# Mutating a minibinder against a Bacillota SAM-dependent methyltransferase

The target was a SAM-dependent methyltransferase from Bacillota.

Target sequence: MISVSKRLQAIVDWIDGTILADIGCDHAYVAIEAIRQKKVLKAYACDIAQGPLNNAKKTIEELGLQDKIECVLMDGISGLSSEVDFVVIAGMGSKTIEMILDNGDCTNRTFLLMPHKDEDSLRKYCMDHHLRIEKERMIHDGNHYYPLMKVSHDLKSTQSLNQTEIFYGKNMQKDQVFYDFMEKEQKKWSMIYQQMPEDKSDLTLQRLKAIQSLSKN

Starting binder sequence: MSSFIEDLLKELSYYFGIDYKDLSDEIDAILRKHGAFNKDDDDITDATHLRVFKDLFDLFQSKQ

Here is the predicted structure of the unmutated complex.
Amino acid sequence: MISVSKRLQAIVDWIDGTILADIGCDHAYVAIEAIRQKKVLKAYACDIAQGPLNNAKKTIEELGLQDKIECVLMDGISGLSSEVDFVVIAGMGSKTIEMILDNGDCTNRTFLLMPHKDEDSLRKYCMDHHLRIEKERMIHDGNHYYPLMKVSHDLKSTQSLNQTEIFYGKNMQKDQVFYDFMEKEQKKWSMIYQQMPEDKSDLTLQRLKAIQSLSKN
Amino acid sequence: MSSFIEDLLKELSYYFGIDYKDLSDEIDAILRKHGAFNKDDDDITDATHLRVFKDLFDLFQSKQ
């Protein structure tokens, strides 16, 4: 049995499509668990590199799931079948996720995005590219906090994000994991603020104000 | 790279108008000097963060 990380469980919990693509799949644990939990009927485990795909193929065969999970050598989402309605992109920086979305067809698809850094850039990208952020939650796994973002392409979307939402999420679930994260952010940005020169960056002040507004009862 | 150090580098980049990615070798040397290279936030003391901050600030200032 493969072990299920908090990140993996959170991703799979939010899958609600019919045909899944697991982008940058590594061992394809997302595709595997989505099929095992019967969240989807079929999955594609996609990677640009053959090494990760070989790892995925081996794991899928060991579990007897090769009739429901197909491994595909693919650059991002550029070659996805039109039948794929649900796409997971995790384990990457936001710049890489943005390039993948930019180079592919997002039409009629829901995305689960888990950037490991620069999530404010990704939120701004979504606002600017008709990618409506439906909901977010914070995941604490190991020593790190990861946002999970559920996003859909909507050409009619006029979704606007204020600076606080760009920093810390649109429709973010405000649970104990989120408030623990806010406490860590308060400590970090207070230290940065105290050490910067008298003419401190306006951005640092905006960050502290955002944290304060999200920490109130 | 720790999230504290990465956010600090972004703030310094904004403050000085210098992309920290253009200074990657010098930044790595500072991090190694203080034992902060490839460490998570929880593995770096507040004192070490302050020493790293000082050296990074001096680095960026020297490039103006």
């Amino acid at each position: 049995m493969i072990s299920v990380s908090k990140r993996l469980q959170a991703i799979v919990d939010w899958i609600d499509g019919t045909i899944l693509a697991d982008i940058g799949c590594d061992h394809a644990y997302v595709a595997i668990e989505a099929i095992r939990q019967k969240k989807v009927l079929k999955a594609y485990a996609c990677d640009i590199a053959q090494g990760p795909l070989n790892n995925a193929k081996k794991t899928i065969e060991e579990l007897g799931l090769q009739d429901k999970i197909e491994c595909v050598l693919m650059d991002g989402i550029s070659g996805l079948s039109s039948e794929v309605d649900f796409v997971v992109i995790a384990g990457m920086g936001s710049k890489t996720i943005e390039m993948i979305l930019d180079n592919g067809d997002c039409t009629n698809r829901t995305f689960l995005l888990m950037p490991h850094k620069d999530e404010d850039s990704l939120r701004k990208y979504c606002m600017d590219h008709h990618l409506r952020i439906e909901k977010e939650r914070m995941i604490h796994d190991g020593n790190h906090y990861y946002p999970l973002m559920k996003v859909s392409h909507d050409l009619k979307s006029t979704q606007s994000l204020n600076q606080t939402e760009i920093f810390y999420g649109k429709n973010m679930q405000k649970d104990q994991v989120f408030y623990d994260f806010m406490e860590k952010e308060q400590k970090k940005w207070s230290m940065i603020y105290q050490q910067m020169p008298e003419d401190k960056s306006d951005l640092t002040l905006q960050r502290l104000k955002a944290i304060q507004s999200l920490s109130k009862n | 790279m720790s999230s504290f150090i990465e956010d600090l580098l972004k703030e310094l980049s904004y403050y000085f108008g210098i992309d920290y990615k253009d200074l990657s070798d010098e930044i790595d040397a500072i991090l190694r000097k203080h034992g902060a290279f490839n460490k998570d936030d929880d593995d770096i003391t507040d004192a070490t963060h302050l020493r790293v901050f000082k050296d990074l600030f001096d680095l960026f200032q020297s490039k103006q």

All structures and binding outcomes here were predicted by computation, and none was measured in an assay.

## Step 1: D40Q

D40Q replaced a binder loop aspartate that hydrogen-bonded to the target's Asn143 and His144. The variant was predicted to keep about the same affinity. Gln40 made no lasting contact, which suggested that those hydrogen bonds contributed little or were offset by small shifts elsewhere. The starting sequence remained the best design so far.

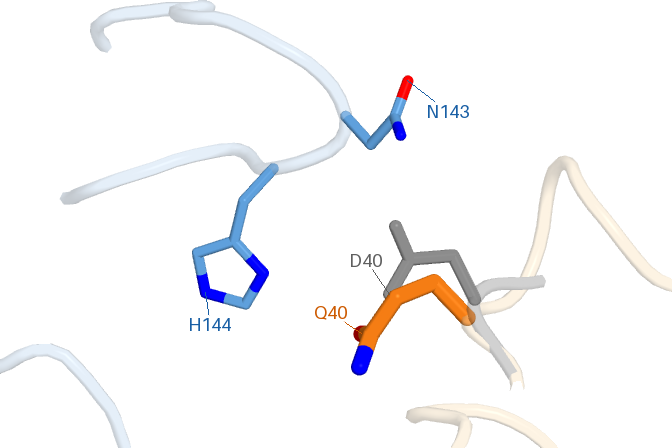
D40Q is shown with the old side chain in gray, the new one in orange, and target residues Asn143 and His144 in blue. Each close-up shows one of several predicted models, with close polar atoms joined by dashes; the discussion ignores those that don't recur across predictions.

## Step 2: Y15A

Tyr15, in binder helix 1, lay against the target's Met196, Pro197 and Asp199 and hydrogen-bonded to Asp199. Once Y15A was introduced, the modelled interaction strengthened, and the mutation was kept.

Ala15 rested against target Lys200 and made a backbone hydrogen bond to it. The binder's Glu11 and Tyr14 left target Ser201 and met Leu203. Removing the ring probably let this target loop settle differently against the helix.

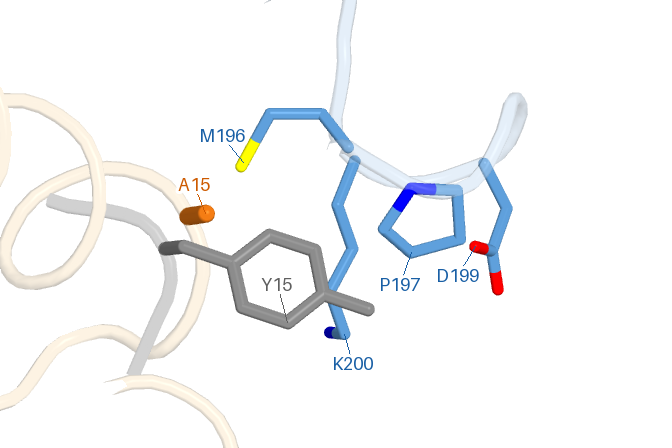
Y15A is shown with target residues Met196, Pro197, Asp199 and Lys200.

## Step 3: Y14H

Binder Tyr14 leaned on target Leu203, and Y14H gave it a smaller, more polar ring. Here is what that did in the prediction: it left affinity about unchanged. His14 still touched Leu203, so either ring seemed adequate for this contact. Tyr14 was retained.

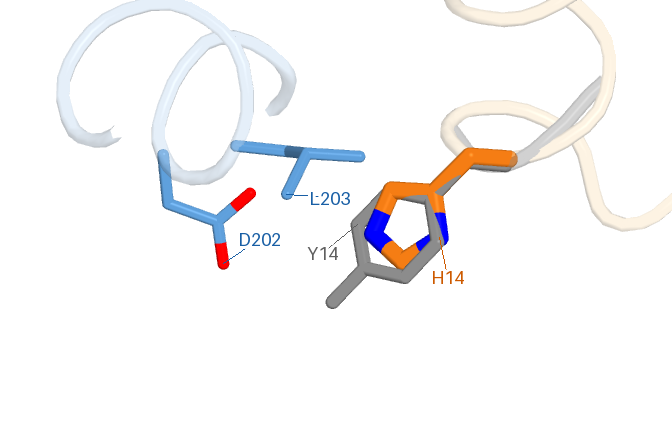
Y14H is shown beside target residues Asp202 and Leu203.

## Step 4: E6D

E6D shortened a glutamate in binder helix 1 that sat close to another negative charge, the target's Asp118. The variant gained predicted affinity and became the best design so far. Asp6 had no steady target contact in this model, so holding the same charge on a shorter side chain may have eased the repulsion.

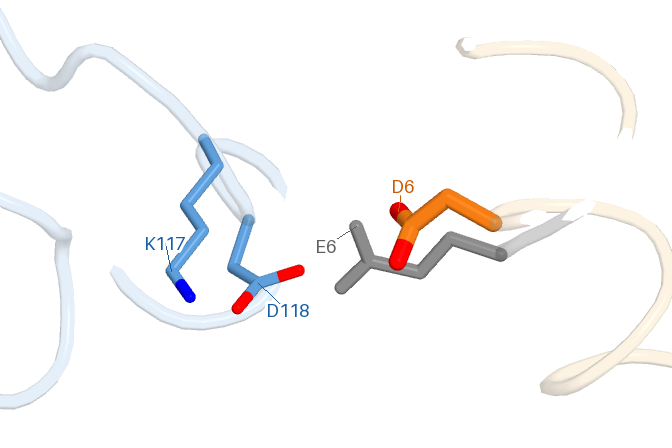
E6D is shown near target residues Lys117 and Asp118.

## Step 5: Y14H

With Asp6 now in the binder, Tyr14 still lay on target Leu203. When Y14H was introduced on this background, the computed interaction persisted essentially unaltered. Histidine again preserved the leucine contact and apparently added nothing, and the mutation was set aside.

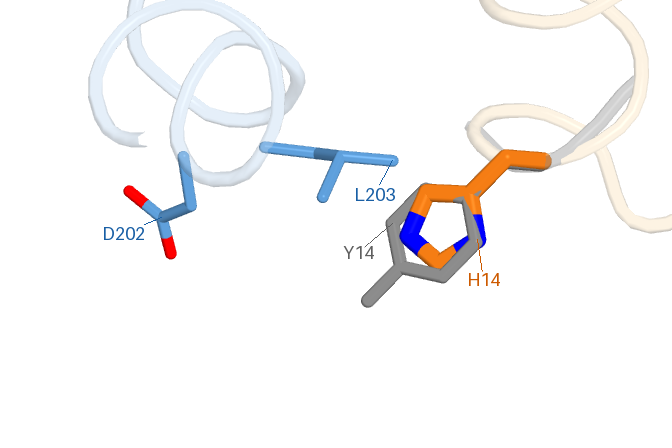
Y14H is drawn with the target's Asp202 and Leu203.

## Step 6: D46W

Asp46, in binder helix 3, formed a salt bridge with target Lys187 and touched Met191. D46W put a large, neutral ring system there. Its predicted effect was to lower affinity. Trp46 kept the Met191 contact but could not pair with the lysine, and its bulk found no new partner. The lost salt bridge was the likely cost, and Asp46 stayed.

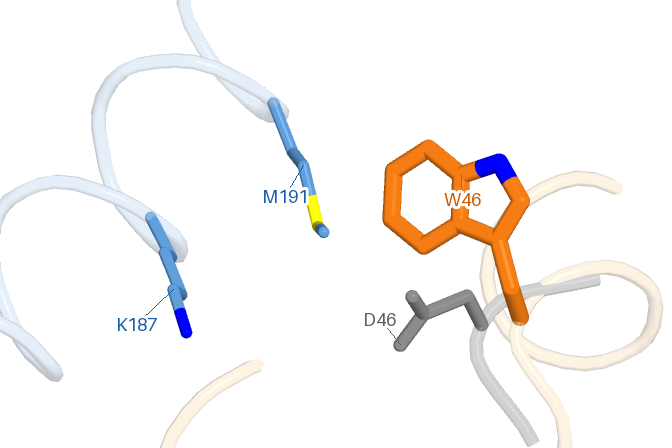
D46W is shown with target residues Lys187 and Met191.

## Step 7: A15Y

A15Y restored the original tyrosine where binder Ala15 touched target Lys200. The variant lost predicted affinity and was dropped.

Tyr15 regained its contacts with the target's Met196, Pro197 and Asp199, including the hydrogen bond. However, neither it nor binder Phe16 now touched Lys200, and binder Glu11 lost target Leu203. This mirrored step 2 and suggested that the fit allowed by alanine was worth more than the tyrosine's own contacts.

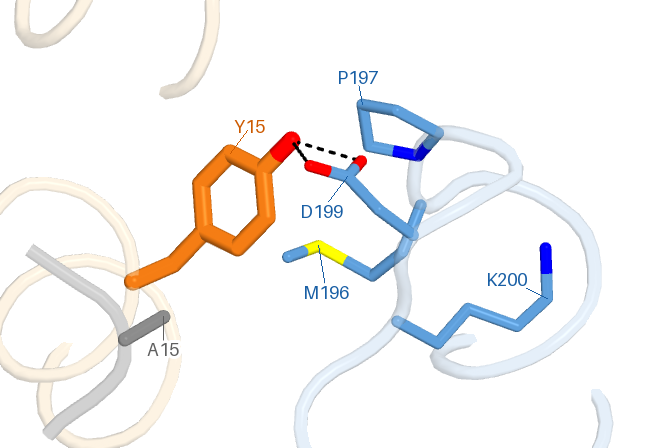
A15Y is shown with target residues Met196, Pro197, Asp199 and Lys200.

## Step 8: L8Y

Leu8, in binder helix 1, only grazed target Ile192. With L8Y in place, the predicted interaction grew stronger, and the mutation was carried forward.

Tyr8 packed against the target's Ile192, Gln195 and Met196 and hydrogen-bonded to the Gln195 backbone. Elsewhere, binder Asp41 gained a salt bridge to target Lys184, while binder Phe4 and Phe53 gave up contacts with Ile192 and Met196, respectively. The ring probably covered a largely nonpolar patch that leucine could hardly reach.

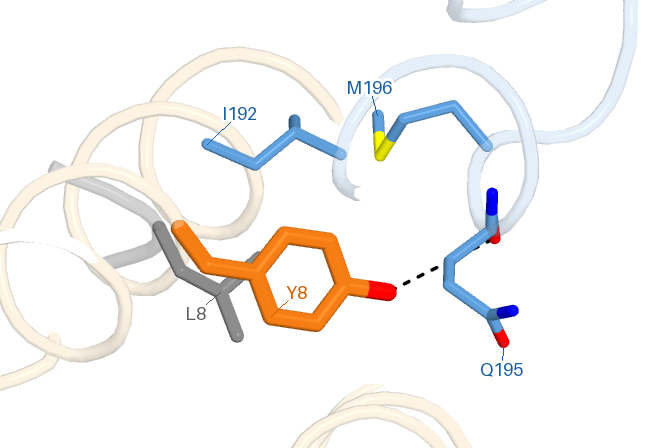
L8Y is shown against target residues Ile192, Gln195 and Met196.

## Step 9: F4Y/F16Y/R51K

Before F4Y/F16Y/R51K, binder Phe4 touched the target's Lys184, Lys187, Lys188 and Met191, binder Phe16 touched target Lys200, and binder Arg51 had no stable partner on the target. Here is what the mutations did together: they raised predicted affinity. All three entered the best design so far.

Tyr4 kept only Lys188 and Met191, Tyr16 reached target Pro197 as well as Lys200, and Lys51 stayed out of contact. The binder's Glu11 and Leu12 picked up target Met196, and its Asp7 no longer sat near the like charge of target Glu185. Better packing or less repulsion could have contributed, but no single mutation could be credited.

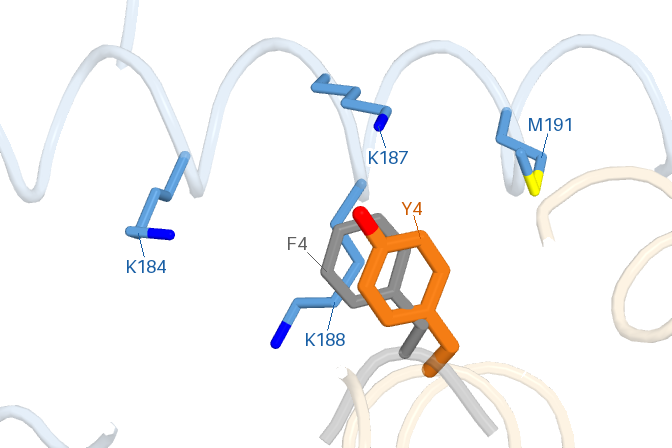
F4Y is shown with target residues Lys184, Lys187, Lys188 and Met191.

## Step 10: Q64K

Q64K placed a positive side chain at the binder's last residue, where glutamine had just brushed target Lys200. The variant roughly kept its computed affinity and was not adopted. Lys64 held no steady contact, although binder Ala15 recovered its backbone hydrogen bond to Lys200. The chain end seemed too peripheral to matter much.

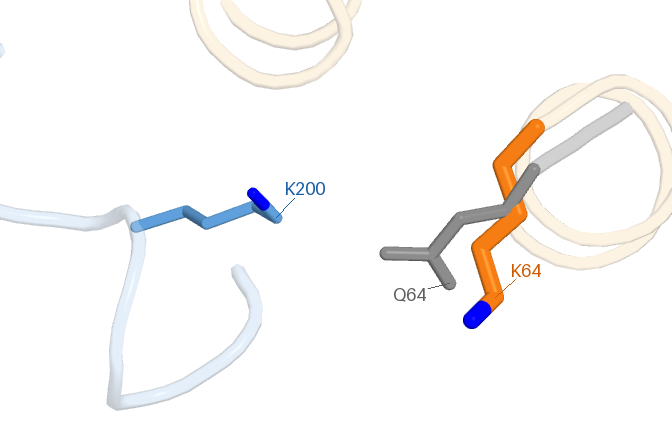
Q64K is shown with target residue Lys200.

## Step 11: F53V

Phe53, in binder helix 3, sat on the target's Met191, Ile192 and Gln195. Once F53V was introduced, the modelled interaction weakened sharply, so phenylalanine stayed.

Val53 reached only Gln195. Binder Asp46 also lost its salt bridge to target Lys187 and its contact with Met191, and binder Ser3 lost a hydrogen bond to target Lys188. The short, branched valine probably left a gap that unsettled the surrounding interface.

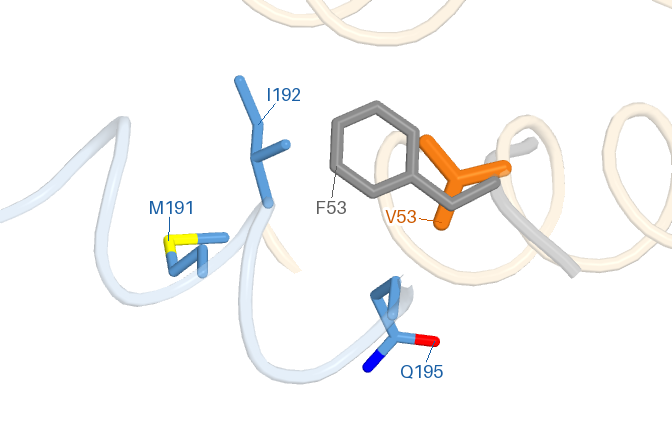
F53V is shown against target residues Met191, Ile192 and Gln195.

## Step 12: D7T

D7T removed the charge from binder Asp7, which formed a salt bridge with target Lys188 and lay against Trp189. Its computed effect was lower affinity, and it was discarded.

Thr7 touched the target's Trp189 and Ile192, but the salt bridge was gone. So were the hydrogen bonds from binder Ser3 to Lys188 and from binder Glu11 to the backbone of target Thr204. The added packing apparently could not repay these polar losses.

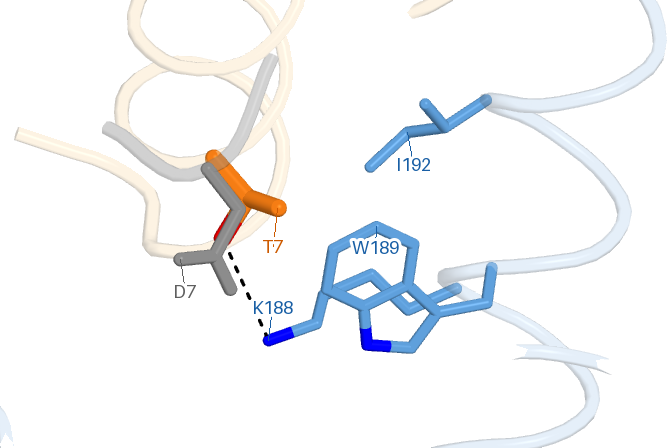
D7T is shown with target residues Lys188, Trp189 and Ile192.

## Step 13: F53M

F53M substituted a flexible, nonpolar chain for the binder ring that contacted target Met191, Ile192 and Gln195. The variant was expected to keep about the same affinity. Met53 lost Ile192 but held Gln195 and, unlike valine, Met191. Reaching Met191 therefore seemed more important than being aromatic. Phe53 remained in the best design so far.

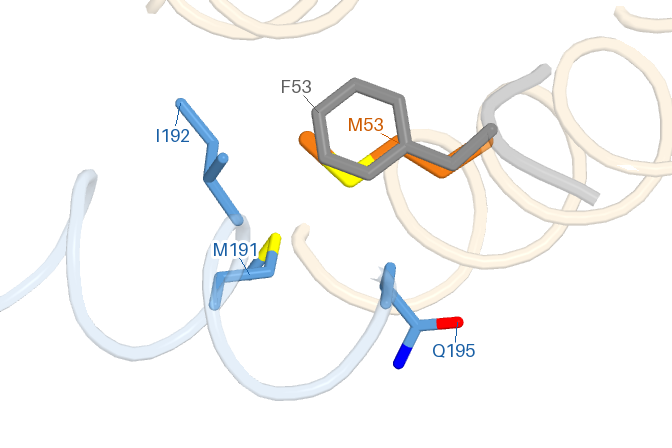
F53M is drawn with the target's Met191, Ile192 and Gln195.

## Step 14: L50Y

Leu50, in binder helix 3, rested on the target's Met191 and Gln195. After L50Y was introduced, the predicted interaction stayed much as it was. Tyr50 kept both contacts and added a hydrogen bond to target Gln194, while binder Leu12 lost target Met196. These changes may have cancelled, or the new bond may have offered little over bonding to water. Leu50 was kept.

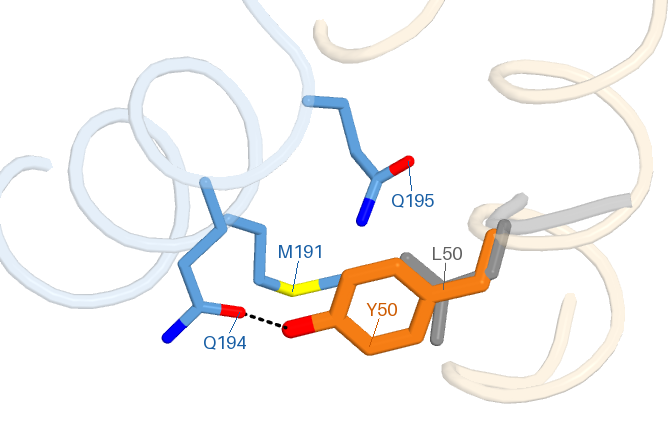
L50Y is shown with target residues Met191, Gln194 and Gln195.

## Step 15: D7V

D7V put a nonpolar side chain in place of binder Asp7, which paired with target Lys188 and touched Trp189. Here is what it did to predicted affinity: it lowered it greatly. Asp7 stayed.

Like threonine, Val7 touched the target's Trp189 and Ile192 without a salt bridge, and binder Ser3 again lost its bond to Lys188. New contacts from the binder's Met1 and Ser2 did not compensate. Both substitutions pointed to a need for the negative charge. The contacts did not explain why valine fared worse, though its lack of any polar group may have mattered.

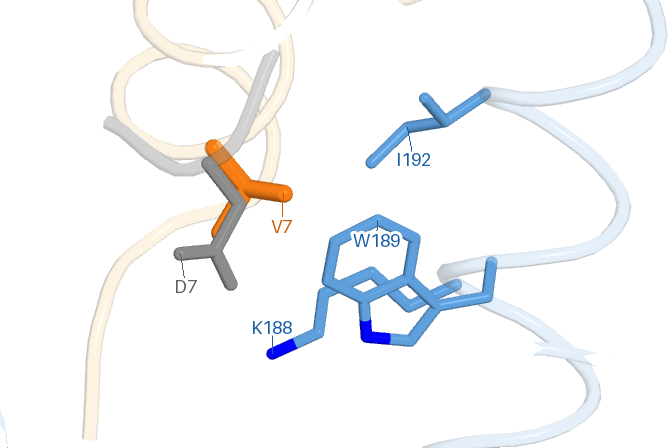
D7V is drawn with the target's Lys188, Trp189 and Ile192.

## Step 16: Y8F

Binder Tyr8 covered target Ile192, Gln195 and Met196 and hydrogen-bonded to the Gln195 backbone, and Y8F removed only its hydroxyl. The variant approximately kept its modelled affinity. Phe8 preserved the packing without the hydrogen bond, which suggested that the ring accounted for most of the gain in step 8. Tyr8 was retained.

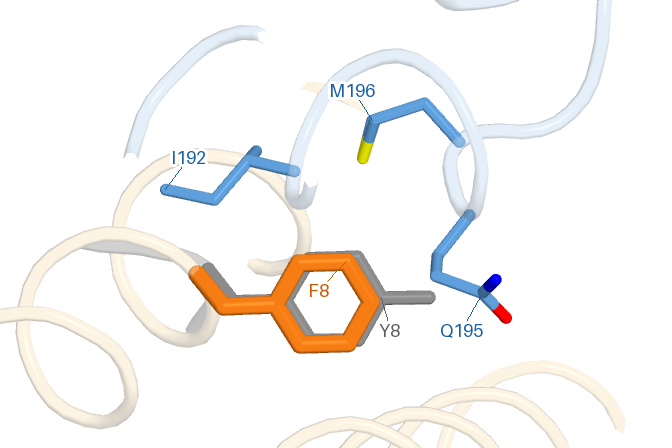
Y8F is shown against target residues Ile192, Gln195 and Met196.

## Step 17: K10R

Lys10, in binder helix 1, formed a salt bridge with target Asp118. Once K10R was introduced, the computed interaction persisted with little change. Arg10 bridged to both Asp118 and Asp120 of the target but also approached its positively charged Arg207. The added attraction and repulsion may have balanced, and Lys10 stayed.

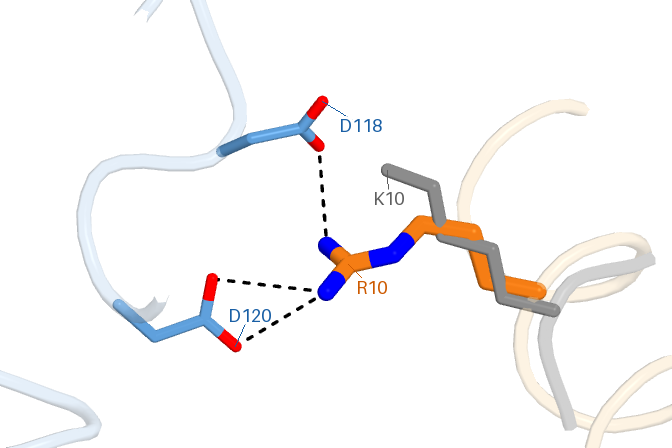
K10R is shown with target residues Asp118 and Asp120.

## The overall best design

The best design came from step 9 and carried F4Y/E6D/L8Y/Y15A/F16Y/R51K. It was predicted to bind far better than the starting design, and its interface was modelled with confidence.

Final binder sequence: MSSYIDDYLKELSYAYGIDYKDLSDEIDAILRKHGAFNKDDDDITDATHLKVFKDLFDLFQSKQ

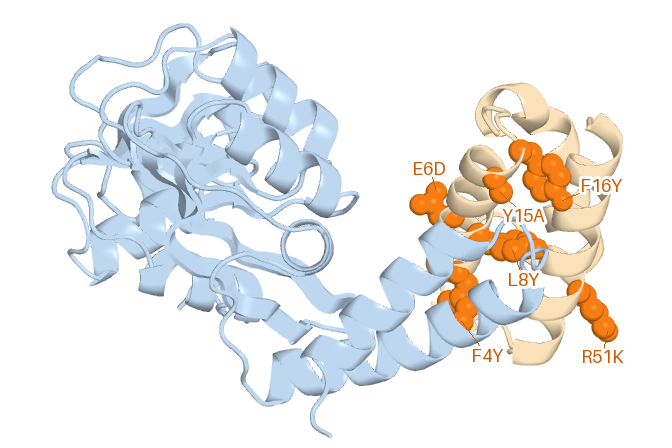
The final complex is shown with the target in pale blue, the binder in pale orange, and the side chains that differ from the start as orange spheres.

## What this target wants from a binder

The predictions favored large, mostly nonpolar side chains from binder helices 1 and 3 over the target's Met191, Ile192, Gln195 and Met196. Binder position 8 did best with an aromatic ring, with or without a hydroxyl. Position 53 needed the reach of phenylalanine or methionine, while position 50 accepted leucine or tyrosine.

Beside that patch, the models favored aspartates at binder positions 7 and 46, paired with target Lys188 and Lys187, respectively. Facing target Asp118, lysine or arginine served at position 10. Aspartate was preferred to glutamate at position 6, although it lay near Asp118 in the final model, so any relief of repulsion was probably partial.

At the target loop around Pro197 and Lys200, the predictions favored a small residue at binder position 15, with an aromatic neighbor touching the loop from position 16. Tyrosines at positions 4 and 16 were supported only as a group with R51K.

The changes to avoid were neutral replacements for the salt-bridging aspartates, a short side chain at position 53, and a bulky tyrosine at position 15. Individual side-chain hydrogen bonds from binder positions 8, 40 and 50 made little difference to predicted affinity.